# Tuning a minibinder against a DUF5675 domain

The target is a DUF5675 domain-containing protein from unclassified Ackermannviridae, possibly a single domain of it: MELELVSKRVVDGATLGDFYVDGEWVGFTLEDGPEGPEGKIDGKTRIPRGRYPIKFREVLSGKTKQYRNKAKYSSFFTWHLELQDVPNYEYVYIHAGNTPEHTLGCILVGYTQEWDKAFVGRSGDCFSAIYKRVQQALVDGDEVWITVQ

The starting binder has 73 residues: QEKELSKDMLEDIIDNLELGEDNALALVRPFLKRGISPKRIAEQLKKVSEEVYKAFLEVMKKRLPEDYEEINQ

Modelled complex:
Amino acid sequence: MELELVSKRVVDGATLGDFYVDGEWVGFTLEDGPEGPEGKIDGKTRIPRGRYPIKFREVLSGKTKQYRNKAKYSSFFTWHLELQDVPNYEYVYIHAGNTPEHTLGCILVGYTQEWDKAFVGRSGDCFSAIYKRVQQALVDGDEVWITVQ
Amino acid sequence: QEKELSKDMLEDIIDNLELGEDNALALVRPFLKRGISPKRIAEQLKKVSEEVYKAFLEVMKKRLPEDYEEINQ
Repeated sequence: MELELVSKRVVDGATLGDFYVDGEWVGFTLEDGPEGPEGKIDGKTRIPRGRYPIKFREVLSGKTKQYRNKAKYSSFFTWHLELQDVPNYEYVYIHAGNTPEHTLGCILVGYTQEWDKAFVGRSGDCFSAIYKRVQQALVDGDEVWITVQ
Repeated sequence: QEKELSKDMLEDIIDNLELGEDNALALVRPFLKRGISPKRIAEQLKKVSEEVYKAFLEVMKKRLPEDYEEINQ
């Protein structure tokens, strides 16, 4: 399974883009802004562009428990989807959230986006749809890769 | 006259309230910054459910007390 995040523009310190699963558009994305001359800034800068494996993070963290206990996710959610081998970044997930304050370096997804706002809407619904497809691929033993560009 | 949230944005607030007060504020603060009044948000959430409205008021009272006062006038 091939995921693709196509960055389109930077607005108000957020990177807005499009998300594809095996060539099918599945939603919009929000990340933090690019690194400046100062390099990585914790919680403020997006991950490097590149191609990364995706795996389950099989750790019963507070965020894992939070998602498992939320009614919207509890029927299907098991483990966070984590990007592997991201230089200088750890615990990079694809997850729900609407604004840069939600990201903490992660990739947020949503069905709606305003081109002049650091915002993605209907993130919970969009995340749920993407999660189920990636989860099924991982459970089936397929490799899942994301190209971030 | 008065700015308000779309139905989708209200659902996003509800989802974040269920995750926790920090998640809710990370969305509410930007909406307030757009010029949507805390009273208007409270009115719209109350039309969805009394439970959601009360949860929103508790977060506002604890974390954004000046904005909370605007809701109650």

The site on the target includes a lysine-rich stretch (Lys63, Lys70, Lys72), a polar patch (Asn98, Thr99, Glu101, His102) and a loop running from Glu114 through Phe119 to Arg122. The binder meets it with two helices.

All structures here are computed, and every statement about binding comes from a prediction of the interface, not from a measurement. Each step mutates the baseline, meaning the best design so far. Mutated residues belong to the binder, and the partners they touch belong to the target.

## Step 1: Leu19→Phe + Ala26→Ile

Leu19, in the first helix, rests against Gln66 and Lys70. Ala26, in the second, lies against Glu101 and His102, its backbone hydrogen-bonded to Thr99. What happens when both grow?

Prediction: The pair is predicted to destabilize the complex severely. No reliable binding arrangement emerges, so neither mutation can yet be blamed.

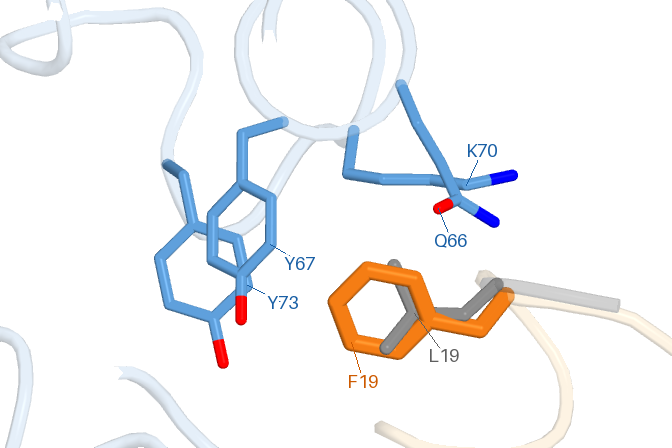
Leu19→Phe beside target Gln66, Tyr67, Lys70 and Tyr73, with the old side chain gray, the new one orange and target residues blue. These views use one predicted model apiece and draw its polar contacts as dashes; a bond that most other predictions lack is treated as absent in the text.

## Step 2: Asp12→Glu + Arg29→Ser

Asp12, in the first helix, hydrogen-bonds to Asn98 and the backbone of Arg122. Arg29, in the second, forms a salt bridge with Glu101. How do a longer acid and a small hydroxyl fare?

Prediction: Predicted binding is greatly reduced, and the binder's placement becomes uncertain. Glutamate may overshoot the hydrogen bonds, and serine cannot make a salt bridge; either could matter.

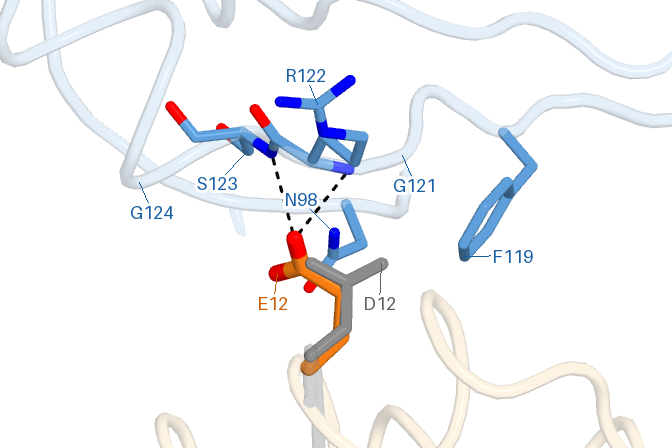
Asp12→Glu near target Asn98, Phe119, Gly121 and Arg122.

## Step 3: Asp8→Met

Asp8, early in the first helix, sits against Arg122. Does a flexible, nonpolar side chain suit that spot?

Prediction: The calculation strongly disfavors it and finds no dependable fit. Since the mutation stands alone, a reasonable inference is that the negative charge near Arg122 is useful.

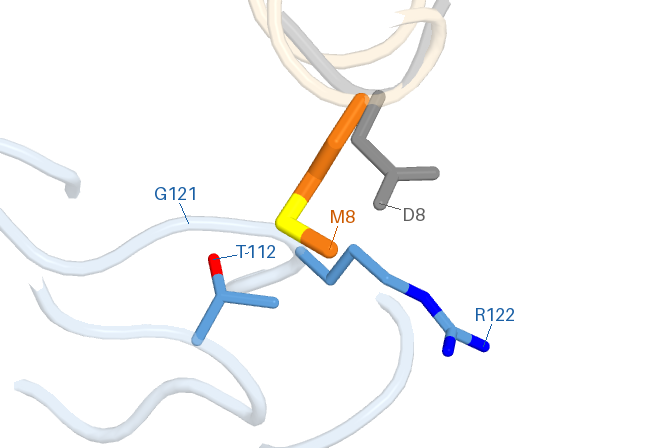
Asp8→Met, overlaid on the baseline's pose, near target Thr112, Gly121 and Arg122.

## Step 4: Asp8→Ala + Met9→Asp

Asp8 touches Arg122, and its neighbor Met9 touches Phe119. What if the acid moves along by one position?

Prediction: The variant comes out far behind in the prediction, with no credible docking. Arg122 loses its acidic neighbor and a charge replaces a nonpolar contact with Phe119, both plausible costs.

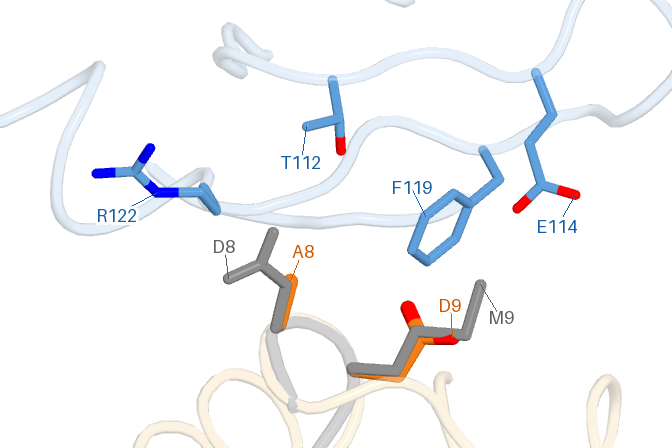
Asp8→Ala + Met9→Asp, overlaid on the baseline's pose, near target Glu114, Phe119 and Arg122.

## Step 5: Leu19→Phe + Arg34→Met

Leu19 contacts Gln66 and Lys70. Arg34, in the second helix, pairs with Glu114 and leans on Lys117. Can an aromatic ring and an uncharged chain serve instead?

Prediction: Predicted affinity decreases. Phe19 adds a contact with Tyr67, while Met34 keeps Lys117 but gives up the salt bridge. Binder Asp8 gains a salt bridge to Arg122, but the Met9–Phe119, Ala26–Thr99 and Arg29–Glu101 binder–target links disappear, suggesting a wider loosening.

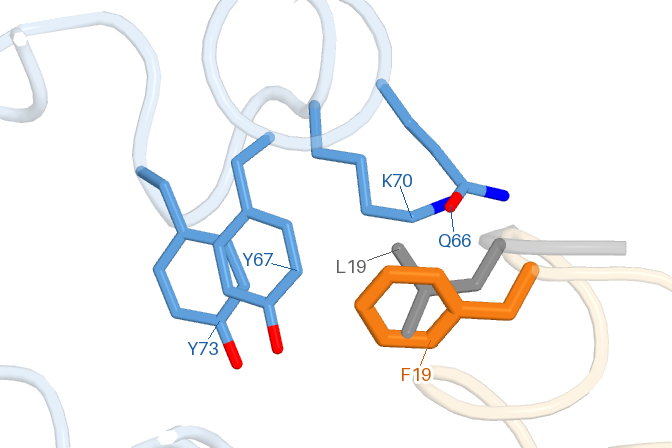
Leu19→Phe among target Gln66, Tyr67, Lys70 and Tyr73.

## Step 6: Leu19→Phe

Leu19 again starts against Gln66 and Lys70, its backbone hydrogen-bonded to Gln66. What does the ring do by itself?

Prediction: Predicted binding is essentially unchanged, so the starting design remains the baseline. Phe19 reaches Tyr67 and Tyr73, and binder Asp8 bridges to Arg122, yet these contacts bring no clear gain. The comparison points to Arg34→Met as the cost in step 5.

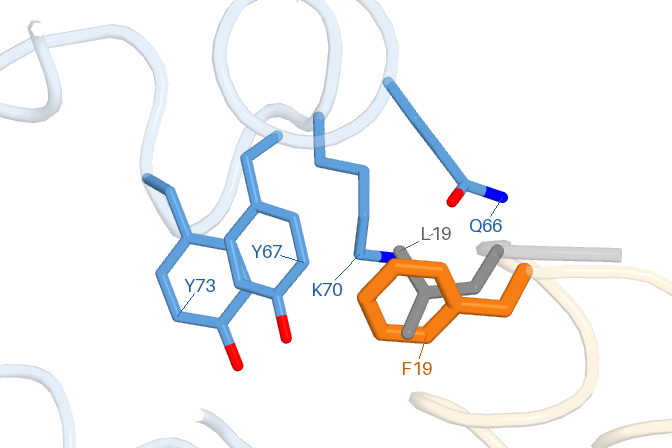
Leu19→Phe with target Gln66, Tyr67, Lys70 and Tyr73.

## Step 7: Glu18→Asp + Ala26→Thr

Glu18, in the first helix, makes a salt bridge with Lys70, and Ala26 faces Glu101 and His102. What follows from shortening one and branching the other?

Prediction: The two are heavily disfavored by the calculation, which cannot place the binder reliably. Aspartate may fall short of Lys70, and both new residues are poorer helix formers, but their effects cannot be separated.

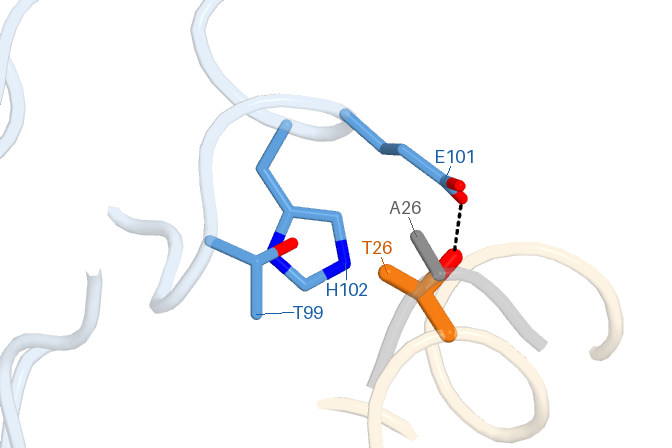
Ala26→Thr near target Thr99, Glu101 and His102.

## Step 8: Met9→Ile + Asp15→Arg

Met9 touches Phe119, while Asp15, further along the first helix, bridges to Lys70 and Lys72. How does the site respond to a branched chain and a reversed charge?

Prediction: Predicted affinity decreases sharply, leaving no trustworthy arrangement. Arginine beside the lysines would probably be repelled, though Ile9 may contribute too.

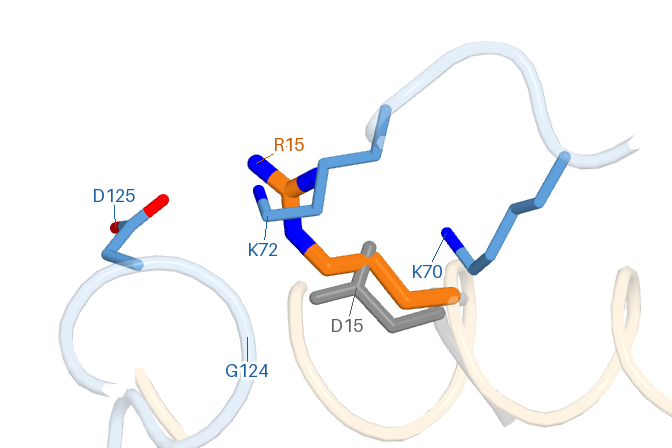
Asp15→Arg, overlaid on the baseline's pose, near target Lys70, Lys72 and Asp125.

## Step 9: Ala26→Ile

Ala26 lies against Glu101 and His102 and hydrogen-bonds to Thr99 through its backbone. What does isoleucine do here alone?

Prediction: It is predicted to destabilize the complex greatly, and no convincing fit is found. This mutation could by itself account for step 1. In this baseline, the extra bulk may disturb the close approach to Thr99.

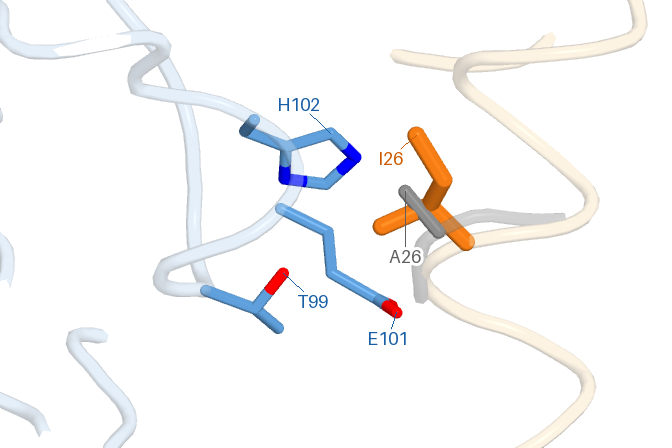
Ala26→Ile beside target Thr99, Glu101 and His102.

## Step 10: Asp8→Gln + Ala26→Lys

Asp8 adjoins Arg122, and Ala26 adjoins Glu101 and His102. How do a neutral amide and a positive charge compare?

Prediction: This design falls far behind in the prediction, its position on the target unresolved. Lysine could in principle pair with Glu101, but the variant combines removing the acid at 8 and enlarging 26, two kinds of change already disfavored on this baseline.

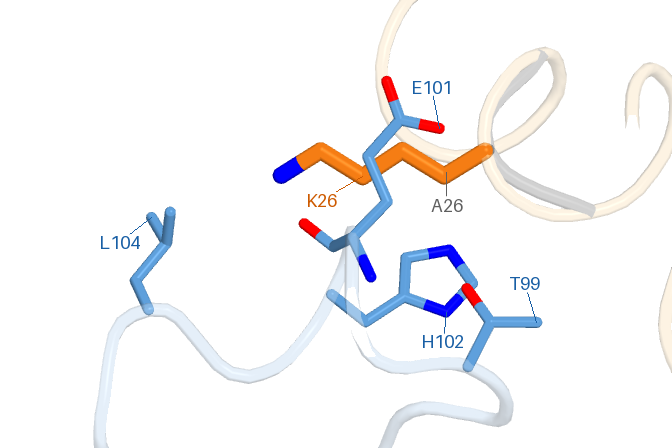
Ala26→Lys, overlaid on the baseline's pose, near target Thr99, Glu101, His102 and Leu104.

## Step 11: Phe31→Trp + Arg34→Asn

In the second helix, Phe31 meets Phe119, and Arg34 contacts Glu114 and Lys117. What comes of a larger ring and a short amide?

Prediction: Predicted binding is much reduced, with no dependable model of the complex. Tryptophan may crowd Phe119, or asparagine may be too short to reach its partners.

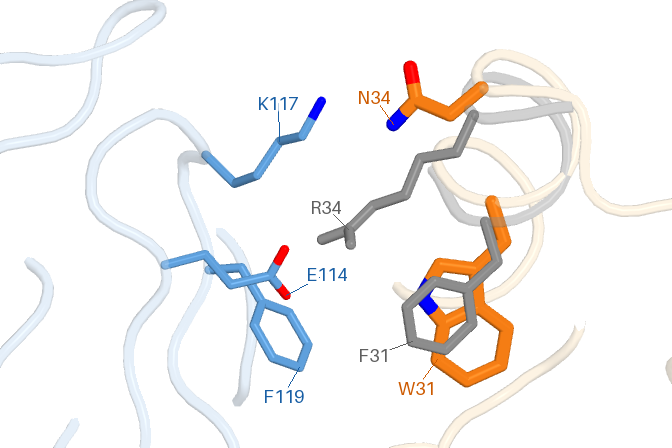
Phe31→Trp + Arg34→Asn, overlaid on the baseline's pose, near target Glu114, Lys117 and Phe119.

## Step 12: Leu19→Phe + Pro30→Phe

Leu19 touches Gln66 and Lys70, whereas Pro30, in the second helix, only grazes Thr99. What do two phenylalanines do?

Prediction: They are predicted to stabilize the complex, and both enter the baseline. Phe19 contacts Gln66, Tyr67, Lys70 and Tyr73, and Phe30 lies against Thr99 and Phe119. Binder Ala26 loses its hydrogen bond to Thr99, binder Asn23 settles against His102, and binder Arg34 trades Glu114 for the target's Asp12. Because Phe19 alone made little difference, the gain probably comes from Phe30 filling underused space, alone or in concert with Phe19.

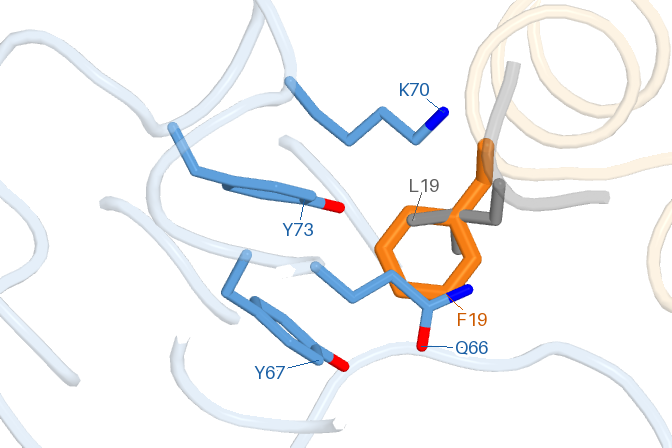
Leu19→Phe next to target Gln66, Tyr67, Lys70 and Tyr73.

## Step 13: Lys3→Ala + Met9→Leu

Lys3, in the opening loop, has no consistent partner, and Met9 now rests against Glu114. How do alanine and leucine fare?

Prediction: The calculation strongly disfavors the pair and yields no reliable placement. Branched leucine may fit less well than flexible methionine, but the contacts do not explain so large an effect.

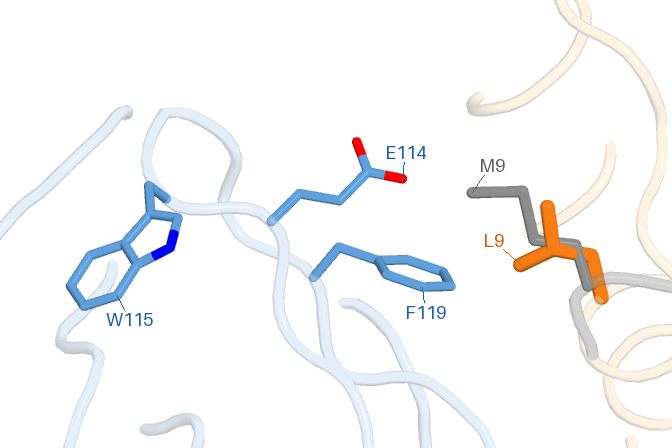
Met9→Leu near target Glu114, Trp115 and Phe119.

## Step 14: Ala26→Ile

Ala26 still touches Glu101 and His102, now in a binder carrying Phe19 and Phe30. What does isoleucine do in this setting?

Prediction: Predicted affinity increases, and Ile26 joins the baseline. Its partners are the same as alanine's, so contacts alone do not explain the reversal from step 9. Perhaps the phenylalanines, whose arrival ended the backbone bond to Thr99, shift the helix enough to admit a larger side chain.

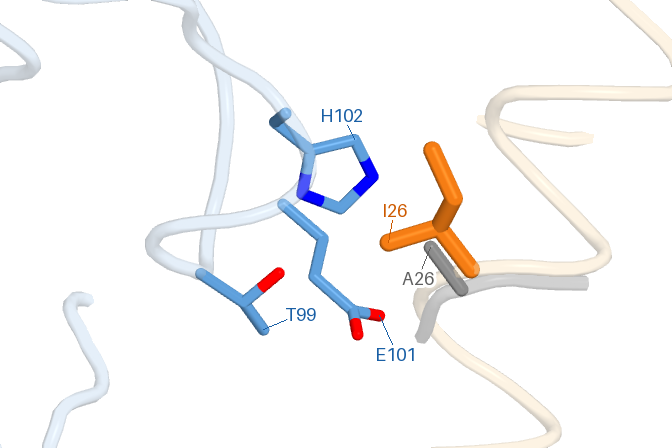
Ala26→Ile with target Thr99, Glu101 and His102.

## Step 15: Phe19→Leu + Asn23→Lys

Phe19 contacts Gln66, Tyr67, Lys70 and Tyr73. Asn23, in the second helix, touches His102 and hydrogen-bonds to it through the backbone. What if leucine returns and a positive charge arrives?

Prediction: Predicted binding is greatly reduced. Leu19 loses Lys70, and Lys23 keeps the backbone bond but sits close to the like-charged Lys63. Binder Glu18 picks up Ala71, while binder Leu27 leaves Phe119. Repulsion is a likely cause, although losing the ring may also count.

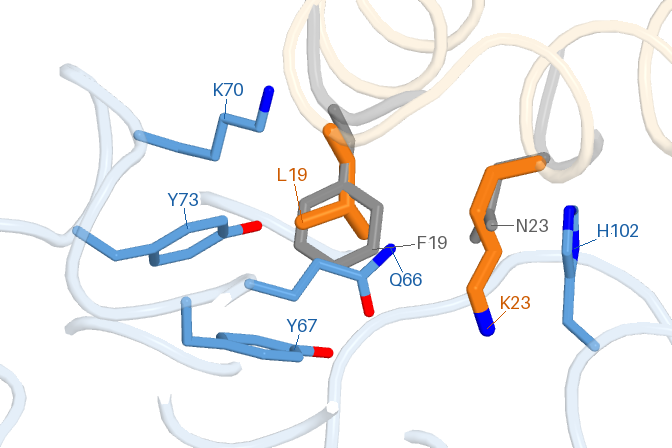
Phe19→Leu + Asn23→Lys near target Gln66, Tyr67, Lys70, Tyr73 and His102.

## Step 16: Asn23→Glu + Arg34→Glu

Asn23 lies against His102, and Arg34 touches Lys117 while bridging to the target's Asp12. How does the site take two more acids?

Prediction: The variant comes out ahead in the prediction and becomes the baseline. Glu23 keeps His102 and forms a salt bridge with Lys63. Glu34 bridges to Lys117 and touches Trp115, and binder Phe30 also reaches Lys117. Each acid complements a lysine, which plausibly explains the gain, though neither is tested alone.

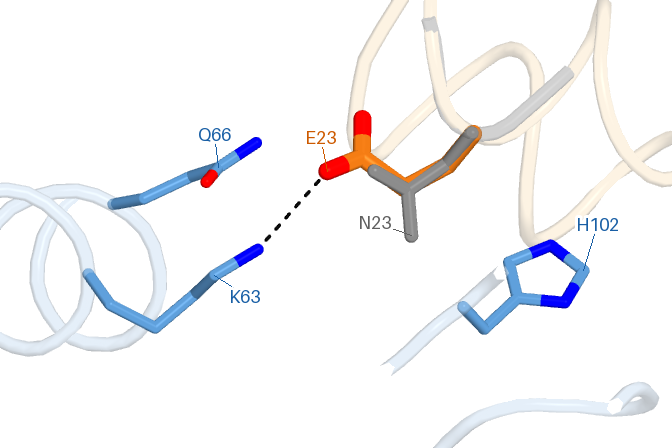
Asn23→Glu near target Lys63, Gln66 and His102.

## Step 17: Glu4→Arg + Glu23→Asp

Glu4, in the opening loop, just brushes Trp115. Glu23 pairs with Lys63 and contacts His102. What follows from reversing one charge and shortening the other side chain?

Prediction: The combination is predicted to destabilize the complex substantially, so the baseline stays. Arg4 remains marginal, and Asp23 keeps His102 but loses the salt bridge. Binder Phe19 loses its backbone bond to Gln66, and Phe30 its contact with Lys117. Aspartate is probably too short for Lys63, though an effect of Arg4 cannot be excluded.

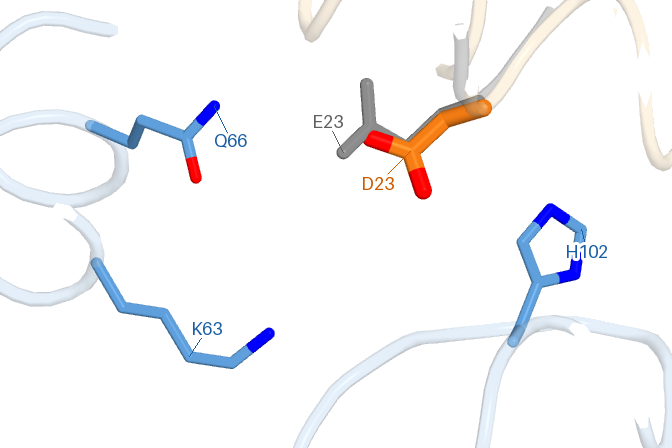
Glu23→Asp near target Lys63, Gln66 and His102.

## The resulting design

The best design is the one from step 16, carrying Leu19→Phe + Asn23→Glu + Ala26→Ile + Pro30→Phe + Arg34→Glu. Its predicted binding is greatly improved over the start, and its interface is modelled with confidence.

Its sequence is: QEKELSKDMLEDIIDNLEFGEDEALILVRFFLKEGISPKRIAEQLKKVSEEVYKAFLEVMKKRLPEDYEEINQ

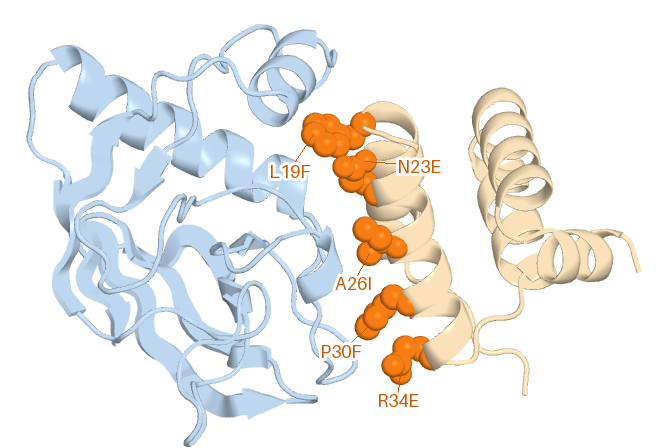
The final complex, with the target pale blue, the binder pale orange and the side chains that differ from the start as orange spheres.

## What this target wants

The predictions favor nonpolar side chains around the target's Trp115 and Phe119, supplied by binder Met9, Leu27, Phe30 and Phe31. Binder Phe19 lies against target Tyr67 and Tyr73, although it brings no clear gain alone. Ile26 suits the target's Glu101 and His102, but is favored only once Phe19 and Phe30 are present.

Around these, the predictions favor acids facing the target's basic residues: binder Asp8 by Arg122, Asp15 by Lys72, and the longer Glu23 and Glu34 reaching Lys63 and Lys117. Binder Asp12 and Asn16 provide hydrogen bonds to the target's Asn98.

The designs predicted to fare poorly suggest avoiding positive charge at binder positions 15 and 23, removing the acid at 8, changing the length of the acid at 12 or 23, and replacing Met9 or Phe31. Most of these warnings come from paired mutations, so they are less certain than the one for Asp8.